Target, a PD(D/E)XK endonuclease domain-containing protein from Chloroflexota: MTINKTNAMQNGQGSPSILLLSKQKNSKKQGDIGLAIAIAWFEMNGYPTLIPLTDSQDYDLGIDLGHKIARVQVRTTYHKKESGVYKVNLAVSGGNRSGIGKIKYFDPQKVDYLFVVTETLEKYFIPSILIEARRVVTLSDKYAEYKVE

Starting nanobody: QVQLVESGGSLVQPGGSLRLSCAASGRTPFVRAKGWFRQAPGKEREFVAAINLNTGSTNYADSAKGRFTLSRDNTKNTVYLQMNSLKPDDTAVYYCAAGLPPDNARSPSQYEYWGQGTQVTVSS

Predicted complex (target, then binder):
Amino acid sequence: MTINKTNAMQNGQGSPSILLLSKQKNSKKQGDIGLAIAIAWFEMNGYPTLIPLTDSQDYDLGIDLGHKIARVQVRTTYHKKESGVYKVNLAVSGGNRSGIGKIKYFDPQKVDYLFVVTETLEKYFIPSILIEARRVVTLSDKYAEYKVE
Amino acid sequence: QVQLVESGGSLVQPGGSLRLSCAASGRTPFVRAKGWFRQAPGKEREFVAAINLNTGSTNYADSAKGRFTLSRDNTKNTVYLQMNSLKPDDTAVYYCAAGLPPDNARSPSQYEYWGQGTQVTVSS
């Protein structure tokens, strides 16, 4: 009897998230997984989540603070620099999401937080006002204190 | 369930000092702002001091400036309010508040977590 190595991956090994994100060929599916992780994280930390009914907004998720709904953009990344630091694509292009075929850049005035999930399931919860980039942000040591568990 | 618990309130003479502390009971919530409010009998809850943990920015009510100091111990997830030169007007129930950074640090409605309060009485 040969134990199938694929079964070990499918049977929930100790780091299934690395396998899920790095093995996902469909970028939409990767985004769905990131959103699910963000929802779970916010709910576990006592922040009720809201999802917009349409997809034309600059944010993917709302969190209900009572006095306002904070707007959260959720991103996933598997683009790791040689230094081991992740790059996060903030710009959205193509499709019918928020515009007709044009590039939409990150706007810290329309989003209160960026929530990033890496391929290794590291999570960052970053106030948008601290993000100076509009197209790509590098998860350098500048953002280390916004890494969350 | 997250609950904030204040301690350190007591009776003290004018000119005295007290240190209030605020800690989470059970699981520590993820918060990036912490503050102190107080409420005297027959008055509205009023702002005392707050800190934005993302920026390090502090905000003190005029009545607290120069007398009260807000500090924290990250290893214990605890916020302290050191109150010096206490006056009878400082008599109140003091409440700890926490949450994500509010737009208006002085607004009680913009904090998500609250304690039950600790009584501070300043009288001769």
């Amino acid at each position: 009897m040969t134990i199938n190595k694929t079964n070990a991956m499918q049977n929930g090994q100790g780091s299934p998230s690395i396998l899920l994100l790095s093995k996902q060929k469909n970028s939409k599916k990767q985004g769905d997984i990131g959103l699910a992780i963000a929802i779970a994280w916010f709910e576990m930390n006592g922040y009720p989540t809201l999802i917009p009914l349409t997809d034309s907004q600059d944010y993917d998720l709302g969190i209900d603070l009572g006095h306002k709904i904070a707007r959260v953009q959720v991103r996933t990344t598997y683009h790791k620099k040689e230094s081991g630091v992740y790059k996060v694509n903030l710009a959205v292009s193509g499709g019918n999401r928020s515009g007709i075929g044009k590039i939409k850049y990150f706007d810290p005035q329309k989003v209160d937080y960026l929530f990033v999930v890496t391929e290794t399931l590291e999570k960052y919860f970053i106030p948008s006002i601290l993000i100076e980039a509009r197209r790509v942000v590098t998860l350098s040591d500048k953002y280390a204190e916004y890494k969350v568990e | 369930q997250v609950q904030l618990v204040e301690s350190g309130g007591s009776l003290v003479q004018p000119g005295g000092s007290l240190r209030l502390s605020c800690a989470a009971s059970g699981r520590t919530p993820f918060v990036r702002a912490k503050g102190w409010f107080r409420q005297a009998p027959g008055k509205e809850r009023e702002f005392v001091a707050a800190i934005n943990l993302n920026t390090g920015s502090t905000n003190y009510a005029d009545s607290a400036k120069g007398r009260f100091t807000l500090s924290r111990d990250n290893t214990k997830n605890t916020v302290y309010l050191q109150m010096n030169s206490l006056k009878p007007d400082d008599t109140a129930v003091y409440y700890c508040a926490a949450g994500l950074p509010p737009d208006n640090a002085r607004s009680p409605s913009q904090y998500e977590y609250w304690g039950q309060g600790t009584q501070v009485t300043v009288s001769s």

The site included the target's helical W41 and N45, strand residues Y113 and F125, and loop residues Y47, L65 and V148. The binder met this largely hydrophobic surface with F30 from CDR1 and with L100 and E112 from CDR3. Residues are numbered sequentially along each chain, not by an antibody scheme. All structures and binding effects described here were predicted computationally, not measured in a laboratory.

The first variant, E112->D, shortened a binder side chain that rested against target L65. It was predicted to be deleterious, and the starting design remained the template, the best design so far. No reliable pose emerged to explain the result.

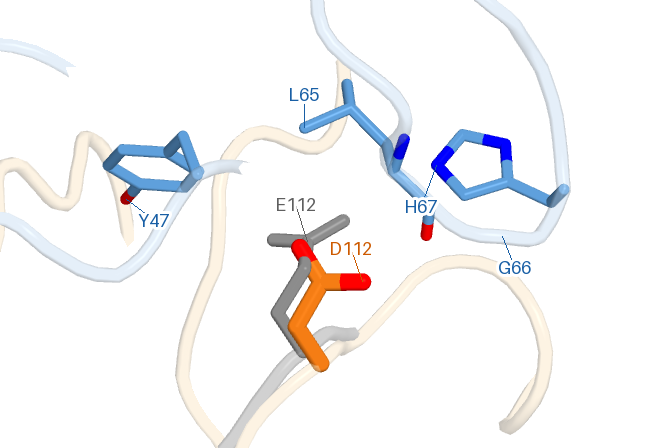
E112->D laid onto the earlier pose near target L65 and H67, with the old side chain gray, the new one orange and target residues blue. Dashes in these pictures mark polar contacts in a single prediction; the discussion ignores those that don't recur across predictions.

In N54->K/T55->S/Q110->S, only N54 of CDR2 had reached the target, grazing E145. The combination was expected to enhance affinity greatly and became the template. K54 packed against E145, while neither serine made a lasting contact. Binder R32 gained hydrogen bonds to the backbone of target E145 and K147, and binder P101 settled against target F125. A lysine beside a glutamate plausibly helped, although the mutations' contributions could not be separated.

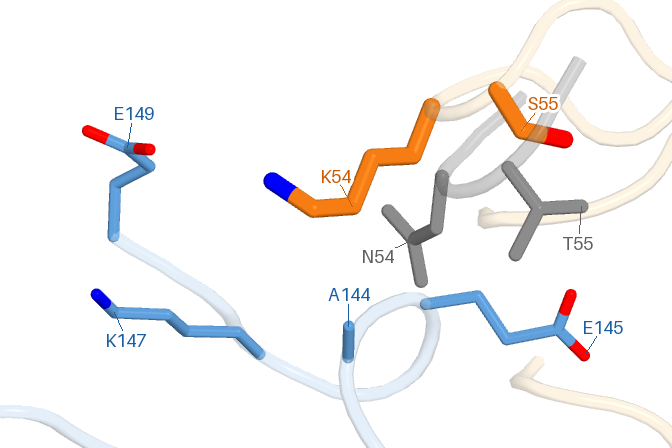
N54->K/T55->S near target E145 and K147, with the old binder laid onto the new pose.

E112->D was then tried on this template, where E112 lay against target L65 and H67. This time it was predicted to be beneficial and was kept. D112 packed against H67 and hydrogen-bonded to it through its own backbone, while binder Y113 traded a hydrogen bond with target Y47 for one with the L65 backbone. The value of the shorter side chain apparently depended on the surrounding interface.

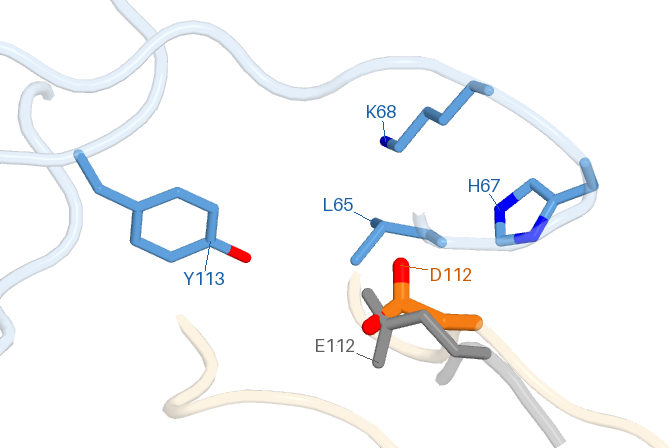
E112->D beside target L65, H67 and K68.

P102->A replaced a CDR3 proline that lightly brushed target P127, L130 and Y146. Expected to enhance affinity, it joined the template. A102 only skimmed P127 and Y146, so the contacts did not explain the gain; removing the ring may have relaxed the loop.

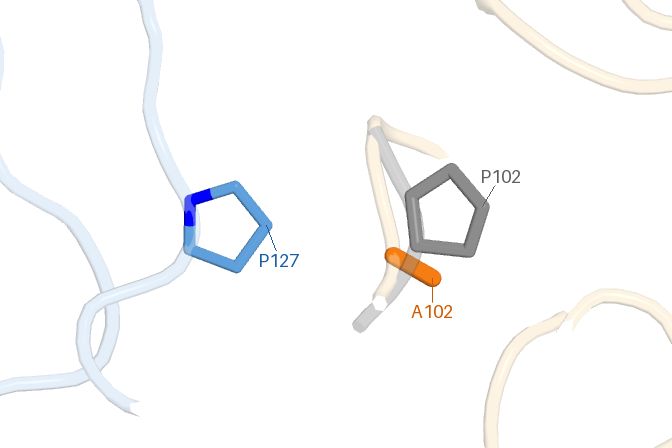
P102->A beside target P127.

F30->N/N52->K/L100->V altered all three CDRs. F30 had nestled among target W41, N45, F125 and V148, N52 had hydrogen-bonded to E145, and L100 had contacted target Y47, L65, Y113 and F125. The prediction was strongly deleterious, and the variant was discarded. It had no dependable pose. Lost hydrophobic packing was a likely cause, but no single mutation could be blamed.

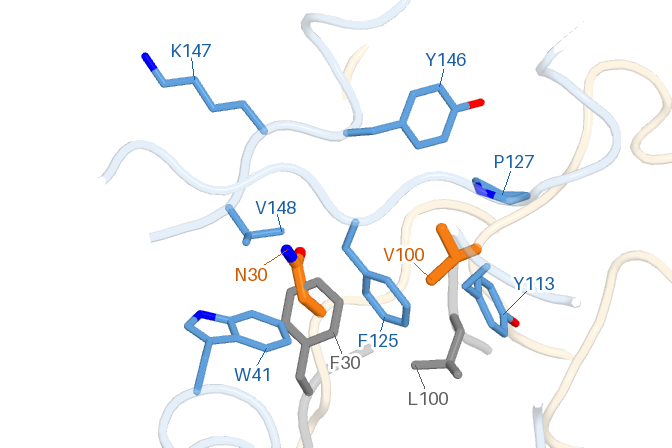
F30->N/L100->V with target W41, Y113, F125 and V148.

L100->I changed only the branching of the side chain lying against target Y47, L65, Y113 and F125. It was expected to reduce affinity sharply, so leucine stayed. I100 retained F125 but otherwise shifted to target P127 and Y146, and binder P101 lost its packing on all three. Branching nearer the backbone probably fitted the original position poorly and displaced the neighbouring proline.

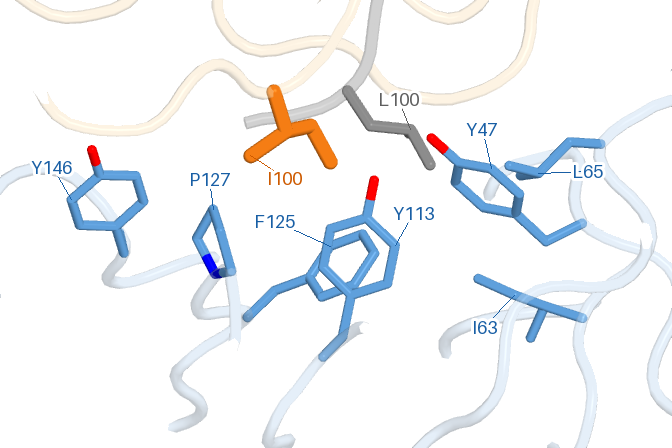
L100->I among target Y47, L65, F125, P127 and Y146.

In K54->D/S55->D/Y113->W, K54 had leaned on target E145, S55 had grazed it, and binder Y113 had hydrogen-bonded to the target L65 backbone. A large loss of affinity was predicted, leaving the template unchanged. The variant could not be placed with confidence. Two carboxylates near E145 may have been repelled, and tryptophan lacks the tyrosine hydroxyl, but neither effect was isolated.

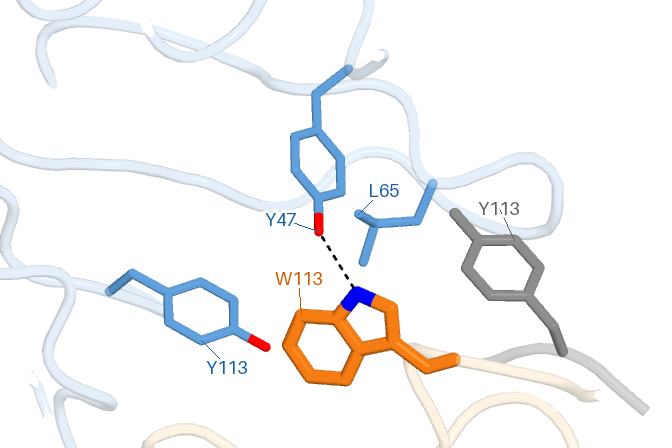
Binder Y113->W near target Y47, L65 and Y113.

F30->L exchanged the aromatic ring among target W41, N45, F125 and V148 for a smaller aliphatic group. It was predicted to be highly deleterious and was dropped. L30 kept the packing on W41 and N45 and the backbone hydrogen bonds to N45 and Y47, but lost F125 and V148. Hydrophobicity alone seemed insufficient without the ring's reach.

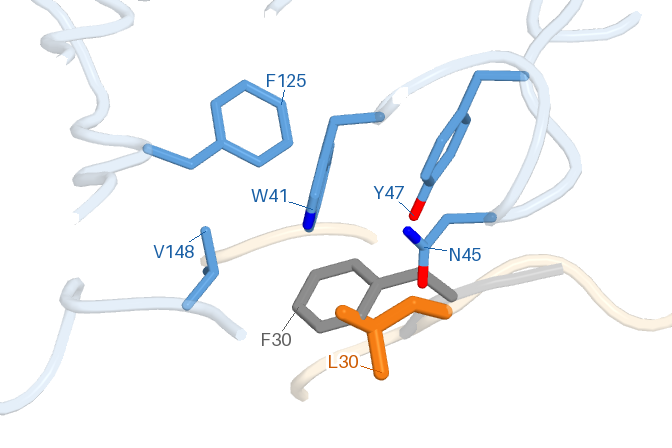
F30->L among target W41, N45, F125 and V148.

F30->R put a long, charged side chain in the same hydrophobic recess. Predicted affinity fell steeply, and phenylalanine was retained. R30 preserved the backbone hydrogen bonds and added a bond to target N45, but no longer packed against W41, F125 or V148. The extra polar contact apparently could not replace a buried ring.

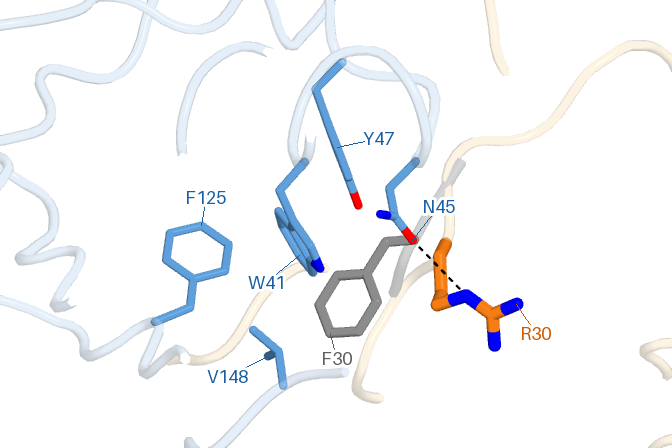
F30->R with target W41, N45, Y47 and F125.

F30->T/K54->N/L100->P changed that ring again, along with the lysine on target E145 and the leucine spanning target Y47, L65, Y113 and F125. The set was expected to reduce affinity greatly and was not adopted. T30 made only glancing contact with N45 and V148, P100 lost Y47, and N54 hydrogen-bonded to the E145 backbone. Binder R32 lost its bonds to the target backbone. Shrinking both hydrophobic side chains may have loosened the wider interface.

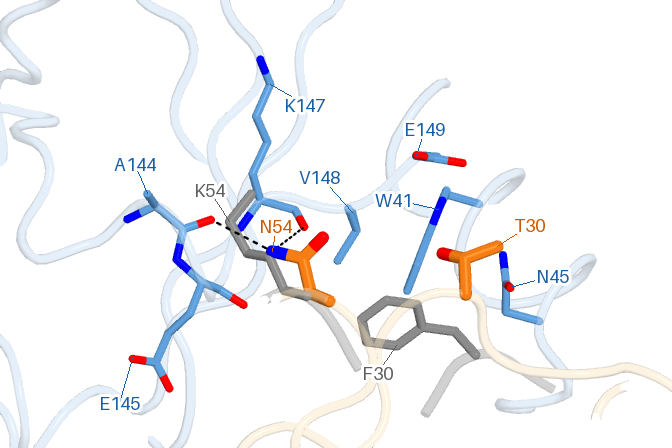
F30->T/K54->N near target W41, N45 and E145, with the old binder laid onto the new pose.

L100->V/A102->V/Y113->I replaced the same leucine, the alanine skimming target P127 and Y146, and the tyrosine bonded to the target L65 backbone. This variant was predicted to be strongly deleterious, and the template stood. V100 left Y47, L65 and F125 for P127 and Y146, V102 met target L130, and I113 merely brushed target H67. Binder D103 lost target I129 and L130, suggesting that the β-branched residues together had reseated CDR3.

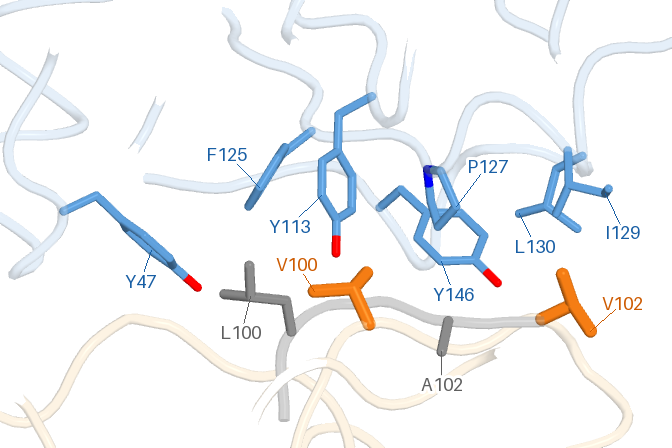
L100->V/A102->V near target F125, P127, L130 and Y146.

K54->E reversed the charge of the residue resting on target E145. The expected result was a large reduction in affinity, so lysine remained. E54 instead lay against target Y113 and P127, hydrogen-bonding to the tyrosine, while binder F30 lost target V148 and P101 lost F125. Repulsion from E145 probably favored a shifted pose, consistent with the earlier variant containing D54.

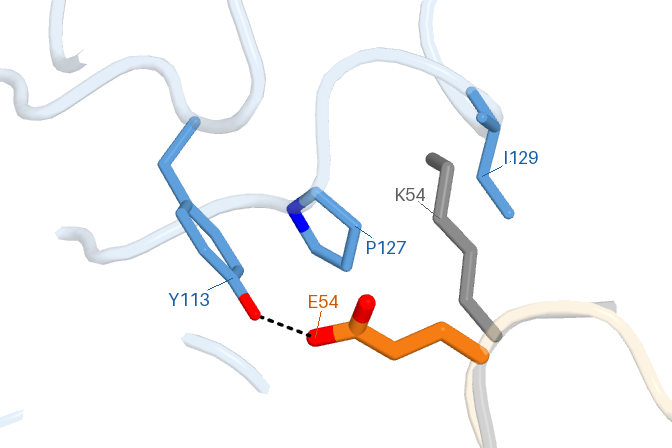
K54->E near target Y113, P127 and I129, with the old binder laid onto the new pose.

R32->K conserved the charge of a CDR1 residue that formed a salt bridge with target E145 and hydrogen bonds to the backbone of E145 and K147. It was predicted to be severely deleterious and was set aside. No trustworthy pose was obtained, but lysine's single amine presumably could not reproduce the bridging bonds of arginine's guanidinium group.

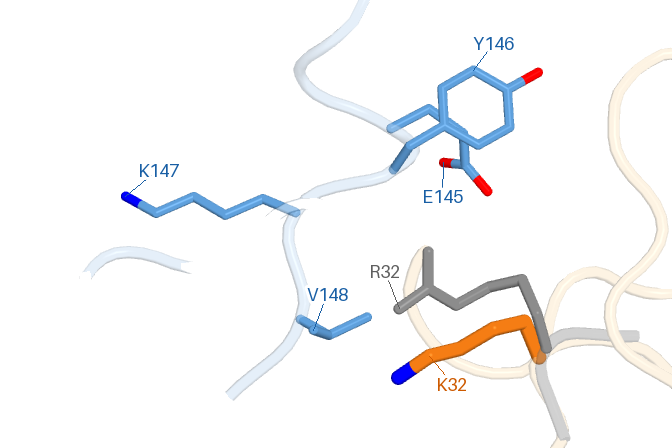
R32->K laid onto the earlier pose near target E145, Y146 and K147.

P101->A removed a CDR3 ring that sat against target F125, P127 and Y146. The mutation was expected to reduce affinity, and proline was kept. A101 only grazed target Y113 and P127, binder L100 lost target L65, and R32 moved its backbone bonding from E145 and K147 to F125. This proline likely supplied both packing and a useful loop shape.

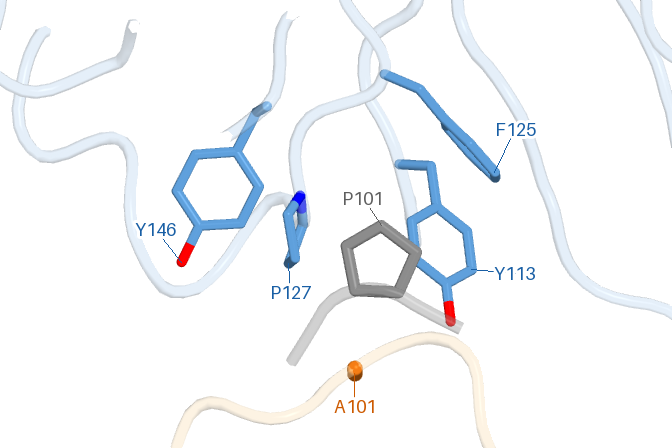
P101->A among target Y113, F125, P127 and Y146.

F30->L/P101->F/Y113->M replaced the ring beside target W41, the proline on target F125, P127 and Y146, and the tyrosine bonded to target L65. Predicted affinity was much lower, and the variant was rejected. F101 kept the proline's partners and added target Y113, but L30 again missed F125 and V148, and M113 made no stable contact. Since F30->L alone had been strongly deleterious in prediction, the effects of the other two mutations remained unresolved.

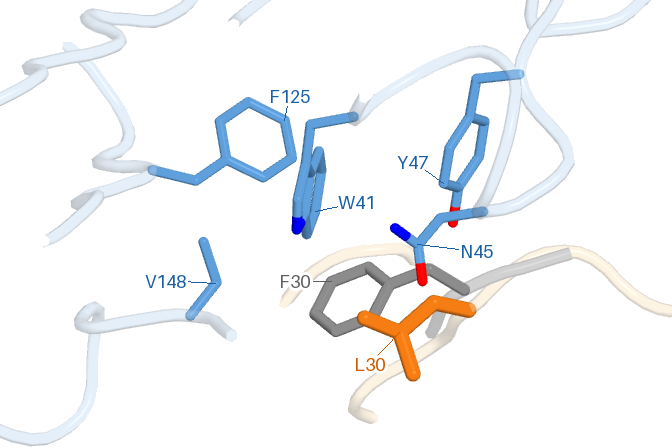
F30->L near target W41, N45, Y47, F125 and V148.

The best design carried N54->K/T55->S/P102->A/Q110->S/E112->D. It was expected to bind far better than the starting nanobody, and its interface was modelled with confidence.

Final sequence: QVQLVESGGSLVQPGGSLRLSCAASGRTPFVRAKGWFRQAPGKEREFVAAINLKSGSTNYADSAKGRFTLSRDNTKNTVYLQMNSLKPDDTAVYYCAAGLPADNARSPSSYDYWGQGTQVTVSS

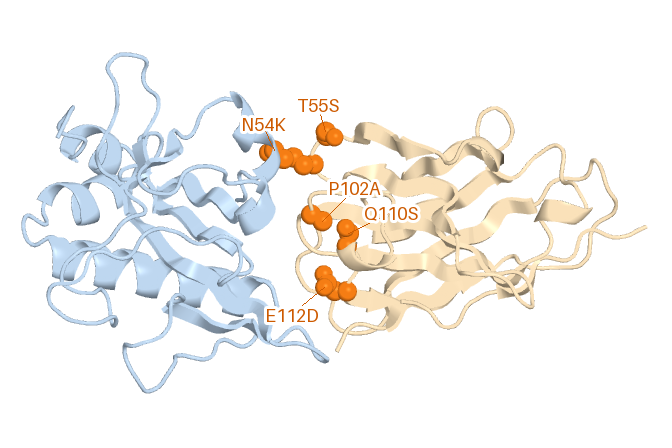
The final complex, with the target pale blue, the binder pale orange and side chains that differ from the start as orange spheres.

The predictions favored a closely fitted hydrophobic core. Binder position 30 called for phenylalanine, spanning target W41, N45, F125 and V148, and position 100 for leucine, reaching target Y47, L65, Y113 and F125. Proline at 101 covered target F125, P127 and Y146, whereas alanine was preferred to proline at 102. Around target E145, the favored arrangement was arginine at 32, bonding to both side chain and backbone, supported by N52 and K54. Near the target's L65 loop, binder Y113 supplied a hydrogen bond, and aspartate at 112 helped only after N54->K/T55->S/Q110->S. The predictions argued against smaller or polar residues at 30, β-branching at 100, alanine at 101, negative charge at 54, and even lysine in place of R32.